The surface we set before the binder was a largely helical face of a DUF5677 domain-containing protein from the Bacillus subtilis group. Aromatic and aliphatic side chains made up much of it, with some charged and polar ones among them.

The target's sequence was: MKRSLINRKIDKDIQKEFNAIGRLMDSFVDYGDIMYKRLYDECGDNELNAPLFTLLAHILNMVDGAAIMSKKGASEGMIPLCRSMFEAALYFEYMYTEPKDKGVIAYQVHSCYQEIKLREMFDSSTNSGKKHREIFTNEFPNFDEVQSIPVSESCKHLYNFLKKKEVQNVKDAWDKKKPKIGTHFIVI

The starting design, an 87-residue minibinder, was: MIKFFYKFLKIIKKLKKKGNDKKVNTIVDGSIQIVFFVLFVLLFFKNEKYRKLFEELRKVKKDYFEGKIDIDEFVDKSKKILDKYKN

In silico complex, binder last:
Amino acid sequence: MKRSLINRKIDKDIQKEFNAIGRLMDSFVDYGDIMYKRLYDECGDNELNAPLFTLLAHILNMVDGAAIMSKKGASEGMIPLCRSMFEAALYFEYMYTEPKDKGVIAYQVHSCYQEIKLREMFDSSTNSGKKHREIFTNEFPNFDEVQSIPVSESCKHLYNFLKKKEVQNVKDAWDKKKPKIGTHFIVI
Amino acid sequence: MIKFFYKFLKIIKKLKKKGNDKKVNTIVDGSIQIVFFVLFVLLFFKNEKYRKLFEELRKVKKDYFEGKIDIDEFVDKSKKILDKYKN
Repeated sequence: MKRSLINRKIDKDIQKEFNAIGRLMDSFVDYGDIMYKRLYDECGDNELNAPLFTLLAHILNMVDGAAIMSKKGASEGMIPLCRSMFEAALYFEYMYTEPKDKGVIAYQVHSCYQEIKLREMFDSSTNSGKKHREIFTNEFPNFDEVQSIPVSESCKHLYNFLKKKEVQNVKDAWDKKKPKIGTHFIVI
Repeated sequence: MIKFFYKFLKIIKKLKKKGNDKKVNTIVDGSIQIVFFVLFVLLFFKNEKYRKLFEELRKVKKDYFEGKIDIDEFVDKSKKILDKYKN
């Protein structure tokens, strides 16, 4: 079966250079894996460092995926990996330069808001949920049978976390500083 | 780490000689961004000298993606910066 739109076929001479890029990225992953282990041995027992190790591991996983995309000529697949790495790098920088307990809380606040936004799509009482349910009902006749789940129920533990005084202080500061990813993608 | 960046620049130069279609350009641009994200994280744990090196390279990257310089200028300017920080 031949593809016309999604076609990974490339010239033999170009494929050699794509493989070379992929092998270079493999080397970065190898180096990063060693560095991860050294850092973990030095300070991995401190639970406040867990988000930093998670972000570092995520970045290395994205480089590993990009190596595969390069070797296979799947050039468009690299673009979303770059965006994911950009987001992780911004959070890594923020948490590394802020006091670690406040940086960890800020990351958790961001994670909470992302999950709440996702769950709002399934809550028919929110503007997002009304909009999405209307769209899906027009396209999928049985979608009205899908249960609407109030965010007050599905995100109760997230709202309880966000209400804590120490979290509220960080939340307000984070809302002023959070990166505008769409405008920063090219600069980084 | 500096040796890896030299090797990367050599590959980019070879690649642009061999092709200039959309697929090649996407891989070149994507790999430049990925290399800089890796350098950002890995060099973050290095001394002040390497942080300064990264900032100079990032300015060249910015000029390239803003269209102020082409890929040949990107390679040449990046190499000159690397030469300054070579022991």

The binder covered this face with its first two helices and a small part of its third. A script chose the substitutions, applying each round to the best design so far. All the structures and effects came from computation, and none was measured in an experiment.

## Round 1: F37Y

We began with F37Y in the binder's second helix, and the modelled interface improved. Phe37 had rested against the target's Cys82, Met85, Phe86 and Ile188, and tyrosine kept all but Cys82. Elsewhere, binder Leu39 reached target Phe28, while contacts with target Phe185 and Ile186 disappeared. The new hydroxyl showed no hydrogen bond to the target, so the contacts offered no clear explanation. Tyr37 was carried forward.

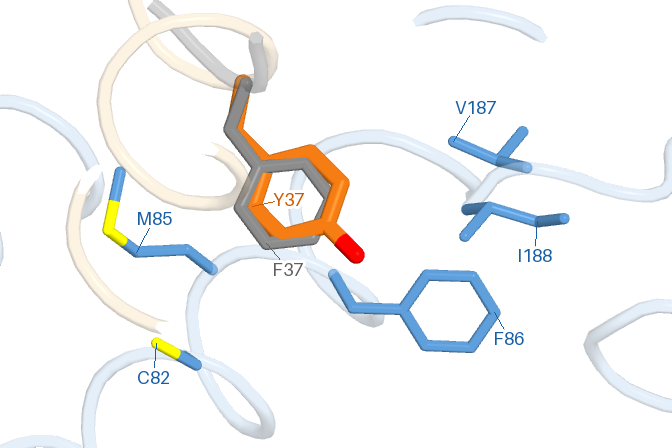
F37Y is shown near target Met85, Phe86 and Ile188, with the old side chain gray, the new one orange and target residues blue. Each close-up shows one of several predicted models, with close polar atoms joined by dashes; the text counts only contacts that most of the models share.

## Round 2: F8Q

F8Q, in the first helix, gave a far poorer predicted binder. Phe8 had lain against target Leu24, and with glutamine there the binder could not be placed reliably. A polar amide was probably a poor replacement for a ring covering a leucine, although the binder's own fold might also have suffered.

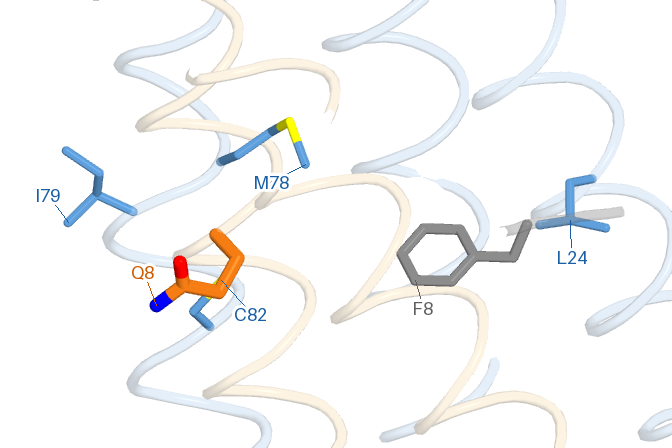
F8Q is overlaid on the earlier pose, with target Leu24, Met78, Ile79 and Cys82.

## Round 3: L15E

With L15E, further along the same helix, predicted affinity fell steeply. Leu15 had nestled among target Ile14, Glu17 and Phe18, whereas the variant had no trustworthy binding arrangement. Putting a carboxylate beside two hydrophobic residues and another acid plausibly cost it both hydration and favorable packing, while adding repulsion.

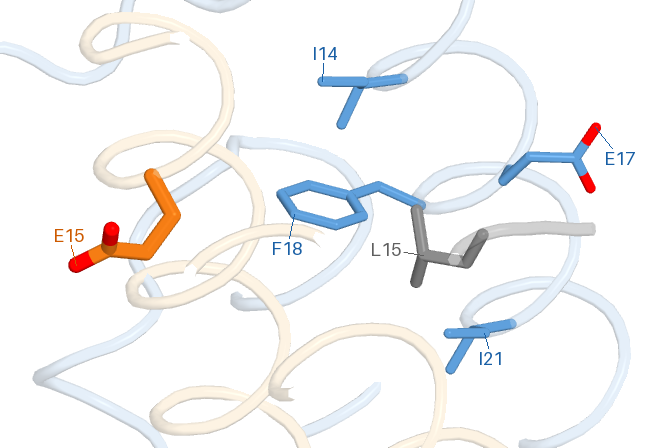
L15E is laid onto the earlier pose beside target Ile14, Glu17 and Phe18.

## Round 4: K23E/L42F

The second-helix pair K23E/L42F was predicted to destabilize the complex. Lys23 had hydrogen-bonded to the target backbone at Asn7 and Gly73; glutamate lost both bonds and only grazed Phe18 and Ser75. Phe42 kept leucine's contacts with target Tyr31 and Met35 and added Gly32, Leu56 and Leu60, but binder Val38, Leu39 and Phe44 each lost a contact. The missing bonds, crowding by the ring, or both could have been responsible.

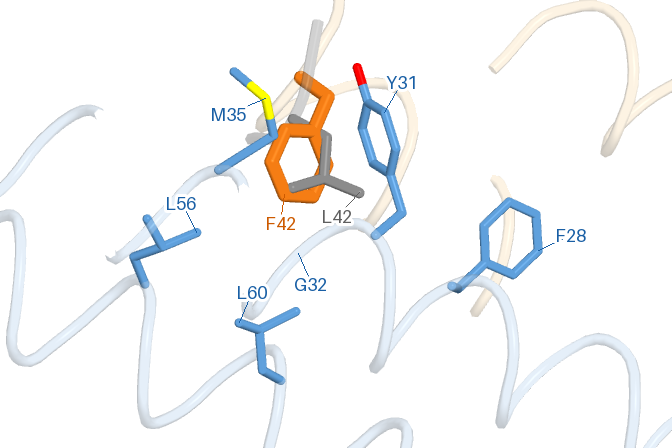
L42F appears among target Tyr31, Gly32, Met35, Leu56 and Leu60.

## Round 5: K18A/I34Y

Next came K18A/I34Y, and the modelled interface deteriorated sharply. In the first helix, alanine gave up Lys18's salt bridge to target Glu17. In the second, Tyr34 retained isoleucine's target partners, Met25, Val63, Cys82 and Met85, reached further residues, and hydrogen-bonded to the backbone of Met78 and Cys82. So added contacts were no guarantee of improvement. The lost salt bridge or the strain of housing a large ring may have outweighed them.

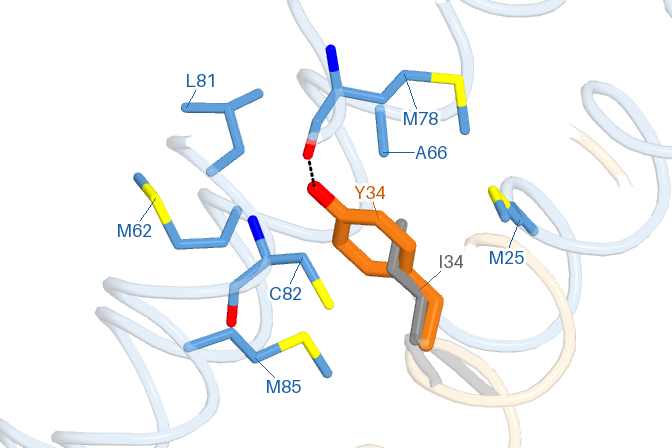
I34Y is shown with target Met25, Met78, Cys82 and Met85.

## Round 6: I34D

I34D, on its own, made a much poorer predicted binder. The binder shifted on the target, and Asp34 left Met25, Val63 and Met85 to form a salt bridge and a backbone hydrogen bond with target Arg83. Binder Lys18 and Lys23 lost contacts too. The likely reading was that the hydrophobic pocket could not accommodate a charge, and the new ion pair did not repay the displacement.

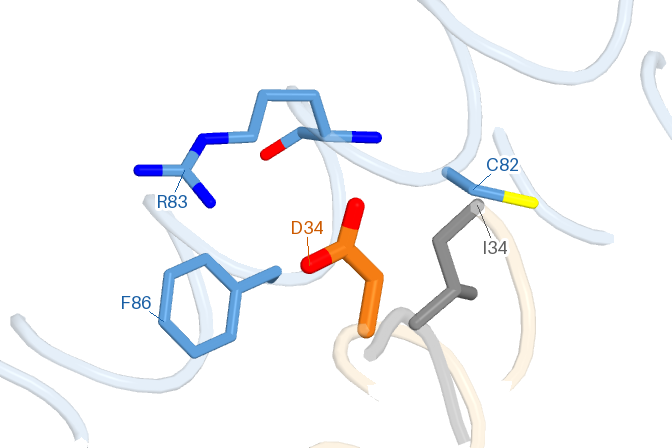
I34D is shown by target Cys82, Arg83 and Phe86, with the old binder laid onto the new pose.

## Round 7: K62A

In the third helix, K62A left predicted affinity essentially unchanged. Neither lysine nor alanine made a lasting contact with the target, which probably explained why removing a long, charged side chain mattered so little. The best design so far still carried only F37Y.

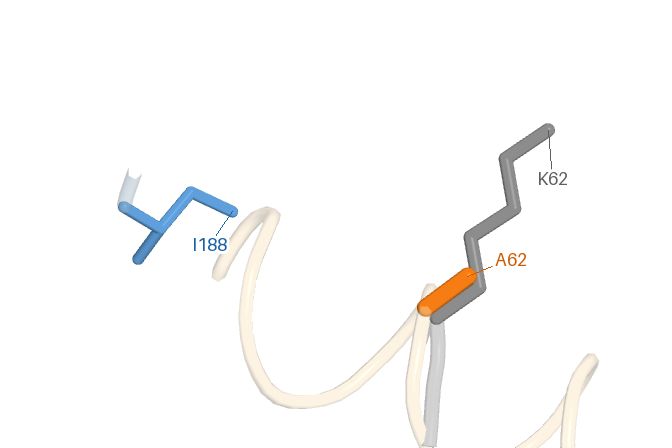
K62A is drawn with target Ile188.

## Round 8: K23R/F44Y

After K23R/F44Y, at opposite ends of the second helix, the modelled interface was about as good as before. Arg23 kept the bond to the backbone of target Asn7 and exchanged Gly73 for Lys9; like lysine, arginine could donate hydrogen bonds. Tyr44 stayed against target Tyr96 but left Phe92, and binder Lys18 lost its salt bridge. The substitutions may have been neutral or may have offset each other, and neither was kept.

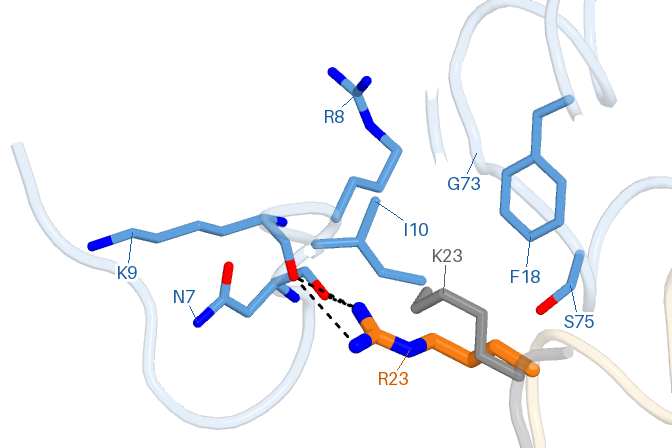
K23R appears near target Asn7, Lys9, Ile10 and Gly73.

## Round 9: L39F

L39F, in the second helix, was predicted neither to stabilize nor to destabilize the complex. Leu39 had touched target Phe28, while phenylalanine found no consistent partner. Nearby, the binder gained a contact with target Met78 and lost ones with Val63 and Met35. Position 39 thus seemed peripheral, and leucine stayed.

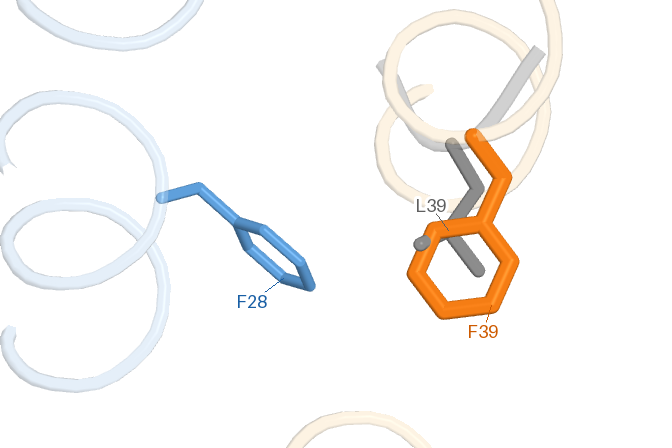
L39F is shown with target Phe28.

## Round 10: M1F/K7E

Near the binder's amino terminus, M1F/K7E made predicted affinity fall. Phe1 met the same target residues as methionine, Phe28 and Tyr31. Lys7 had only brushed target Leu24, and Glu7 made no regular contact. These small differences did not explain the decline, and we could not assign it to either substitution.

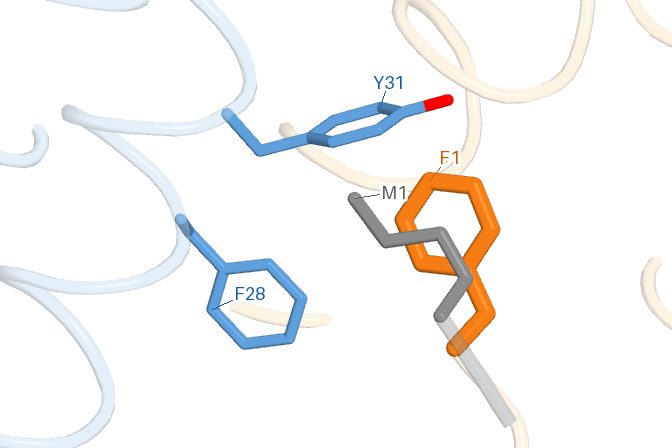
M1F is shown beside target Phe28 and Tyr31.

## Round 11: F44W

F44W produced an equivalent predicted binder and was not retained. Tryptophan sat against target Phe92 and Tyr96, just as phenylalanine had. Meanwhile, binder Phe40 lost target Ala89, and binder Lys46 came near the similarly charged target Arg38. This aromatic patch apparently had room for a larger ring without rewarding it.

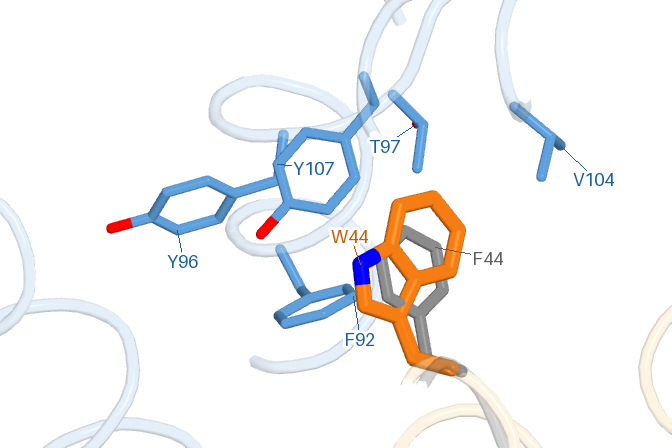
F44W is shown near target Phe92 and Tyr96, with the old binder superimposed on the new pose.

## Round 12: L15E/Y37A

L15E/Y37A was predicted to destabilize the complex severely. Leu15 had covered target Ile14, Glu17 and Phe18, and Tyr37 had covered Met85, Phe86 and Ile188; without them, no dependable placement emerged. Because L15E alone had already had this effect, we learned little about the cost of removing the ring at position 37.

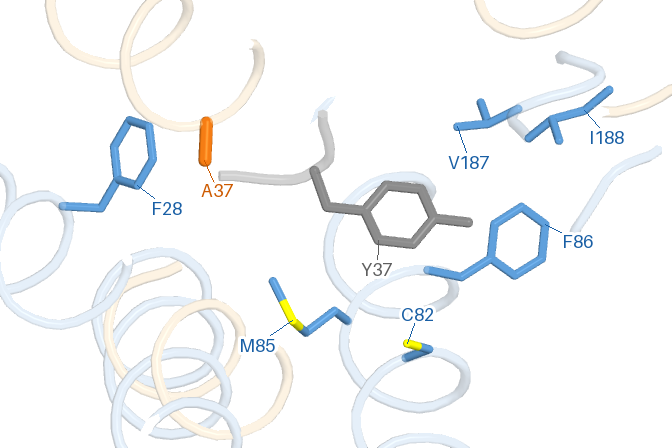
Y37A is overlaid on the earlier pose near target Met85, Phe86 and Ile188.

## Round 13: V41S

With V41S in the second helix, the modelled interface deteriorated. Val41 had fitted against target Leu56, Ile59 and Phe92, and serine scarcely reached them. Being smaller and polar, it presumably left this hydrophobic hollow underfilled. New contacts with target Leu52 and Tyr96 elsewhere did not make up the difference.

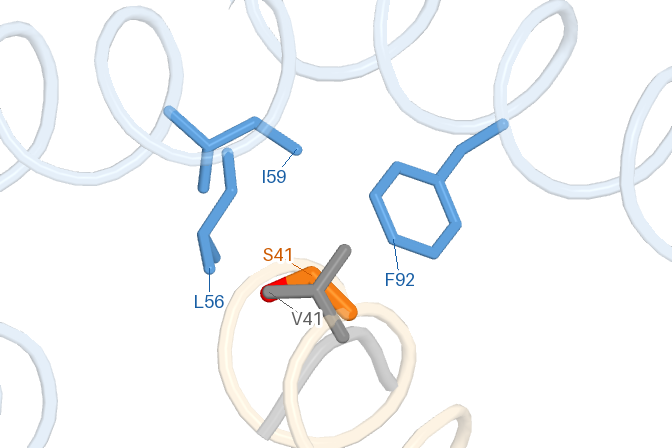
V41S is drawn with target Leu56, Ile59 and Phe92.

## Round 14: V38L

One helical turn away, V38L left predicted affinity about level. Leucine kept valine's partners, target Phe28 and Val63. Binder Val41 gained target Ala89, while binder Met1 and Leu39 lost their contacts. The site appeared to tolerate a slightly larger aliphatic group, but with no net benefit, valine remained.

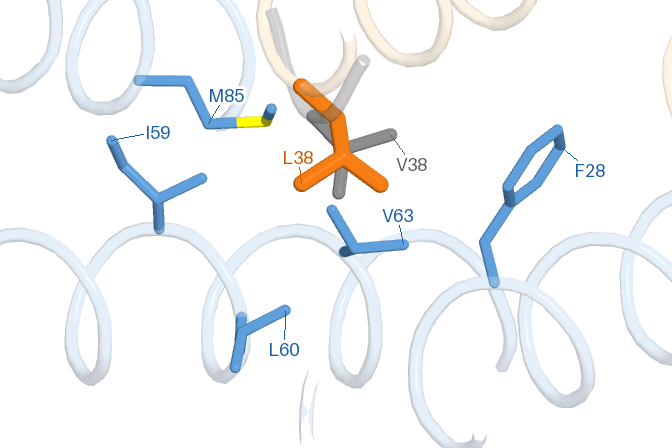
V38L appears among target Phe28, Ile59, Leu60 and Val63.

## Round 15: I27F/G30T

With I27F/G30T, early in the second helix, predicted affinity rose. Phe27 kept isoleucine's contacts with target Phe18, Ser70, Ser75 and Met78 and added Ile21. Gly30 had hardly met the target, whereas Thr30 settled against Met78 and Ile79. Binder Lys23 also gained a salt bridge to target Glu76, while losing its bond to Asn7. Fuller packing was a plausible cause, though neither substitution was tested alone. Both were carried forward.

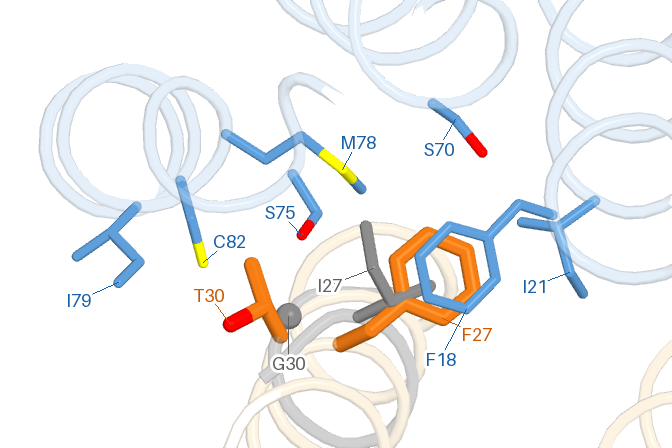
I27F/G30T is shown with target Phe18, Ile21, Met78 and Ile79.

## Round 16: F40M

F40M, also in the second helix, made no appreciable difference to predicted affinity. Phe40 had contacted target Phe92, Glu93 and Val187, while methionine lay against Ala89. A new salt bridge between binder Arg58 and target Glu93 may have compensated for the lost ring. Phe40 was retained.

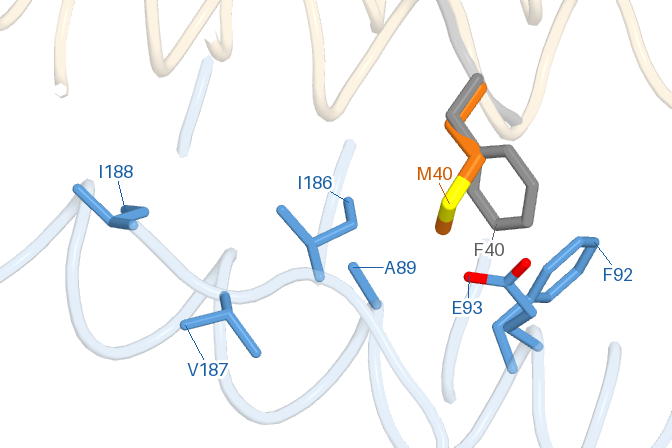
F40M appears near target Ala89, Phe92, Glu93 and Val187.

## The design and its target

The best design overall carried F37Y from round 1 and I27F/G30T from round 15. It was a far better predicted binder than the starting design, and its interface was modelled with confidence.

Its sequence was: MIKFFYKFLKIIKKLKKKGNDKKVNTFVDTSIQIVFYVLFVLLFFKNEKYRKLFEELRKVKKDYFEGKIDIDEFVDKSKKILDKYKN

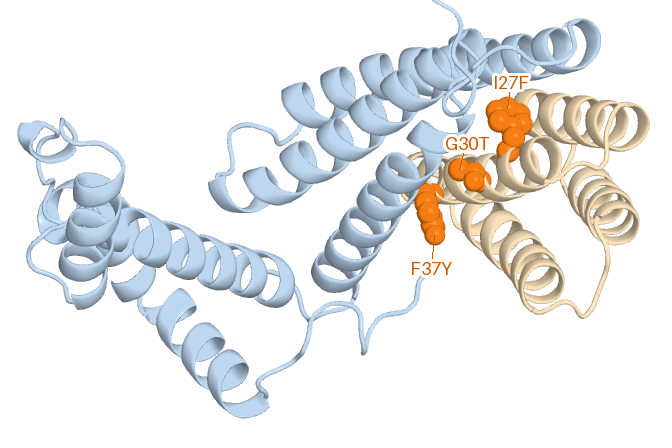
The whole final complex shows the target in pale blue, the binder in pale orange and the side chains changed by I27F/G30T/F37Y as orange spheres.

So what did this target want from a binder? The predictions favored a largely hydrophobic stripe along the binder's second helix. Phe27 and Thr30 together filled the space around target Ile21, Met78 and Ile79, and tyrosine outperformed phenylalanine at position 37, beside target Met85 and Phe86. Aliphatic side chains suited binder positions 34, 38 and 41, and an aromatic ring suited position 44, although extra bulk at 38, 39 or 44 brought no gain.

On the first helix, the predictions favored hydrophobic Phe8 and Leu15, facing target Leu24 and Phe18 respectively. Positive side chains at binder positions 18 and 23 found acidic or backbone partners on the target, but the evidence for them was weaker because they were only changed in paired substitutions.

The clearest thing to avoid was a polar or charged group in place of hydrophobic packing. Glutamine at binder position 8, glutamate at 15 and aspartate at 34 each lowered predicted affinity greatly, and serine at 41 lowered it as well.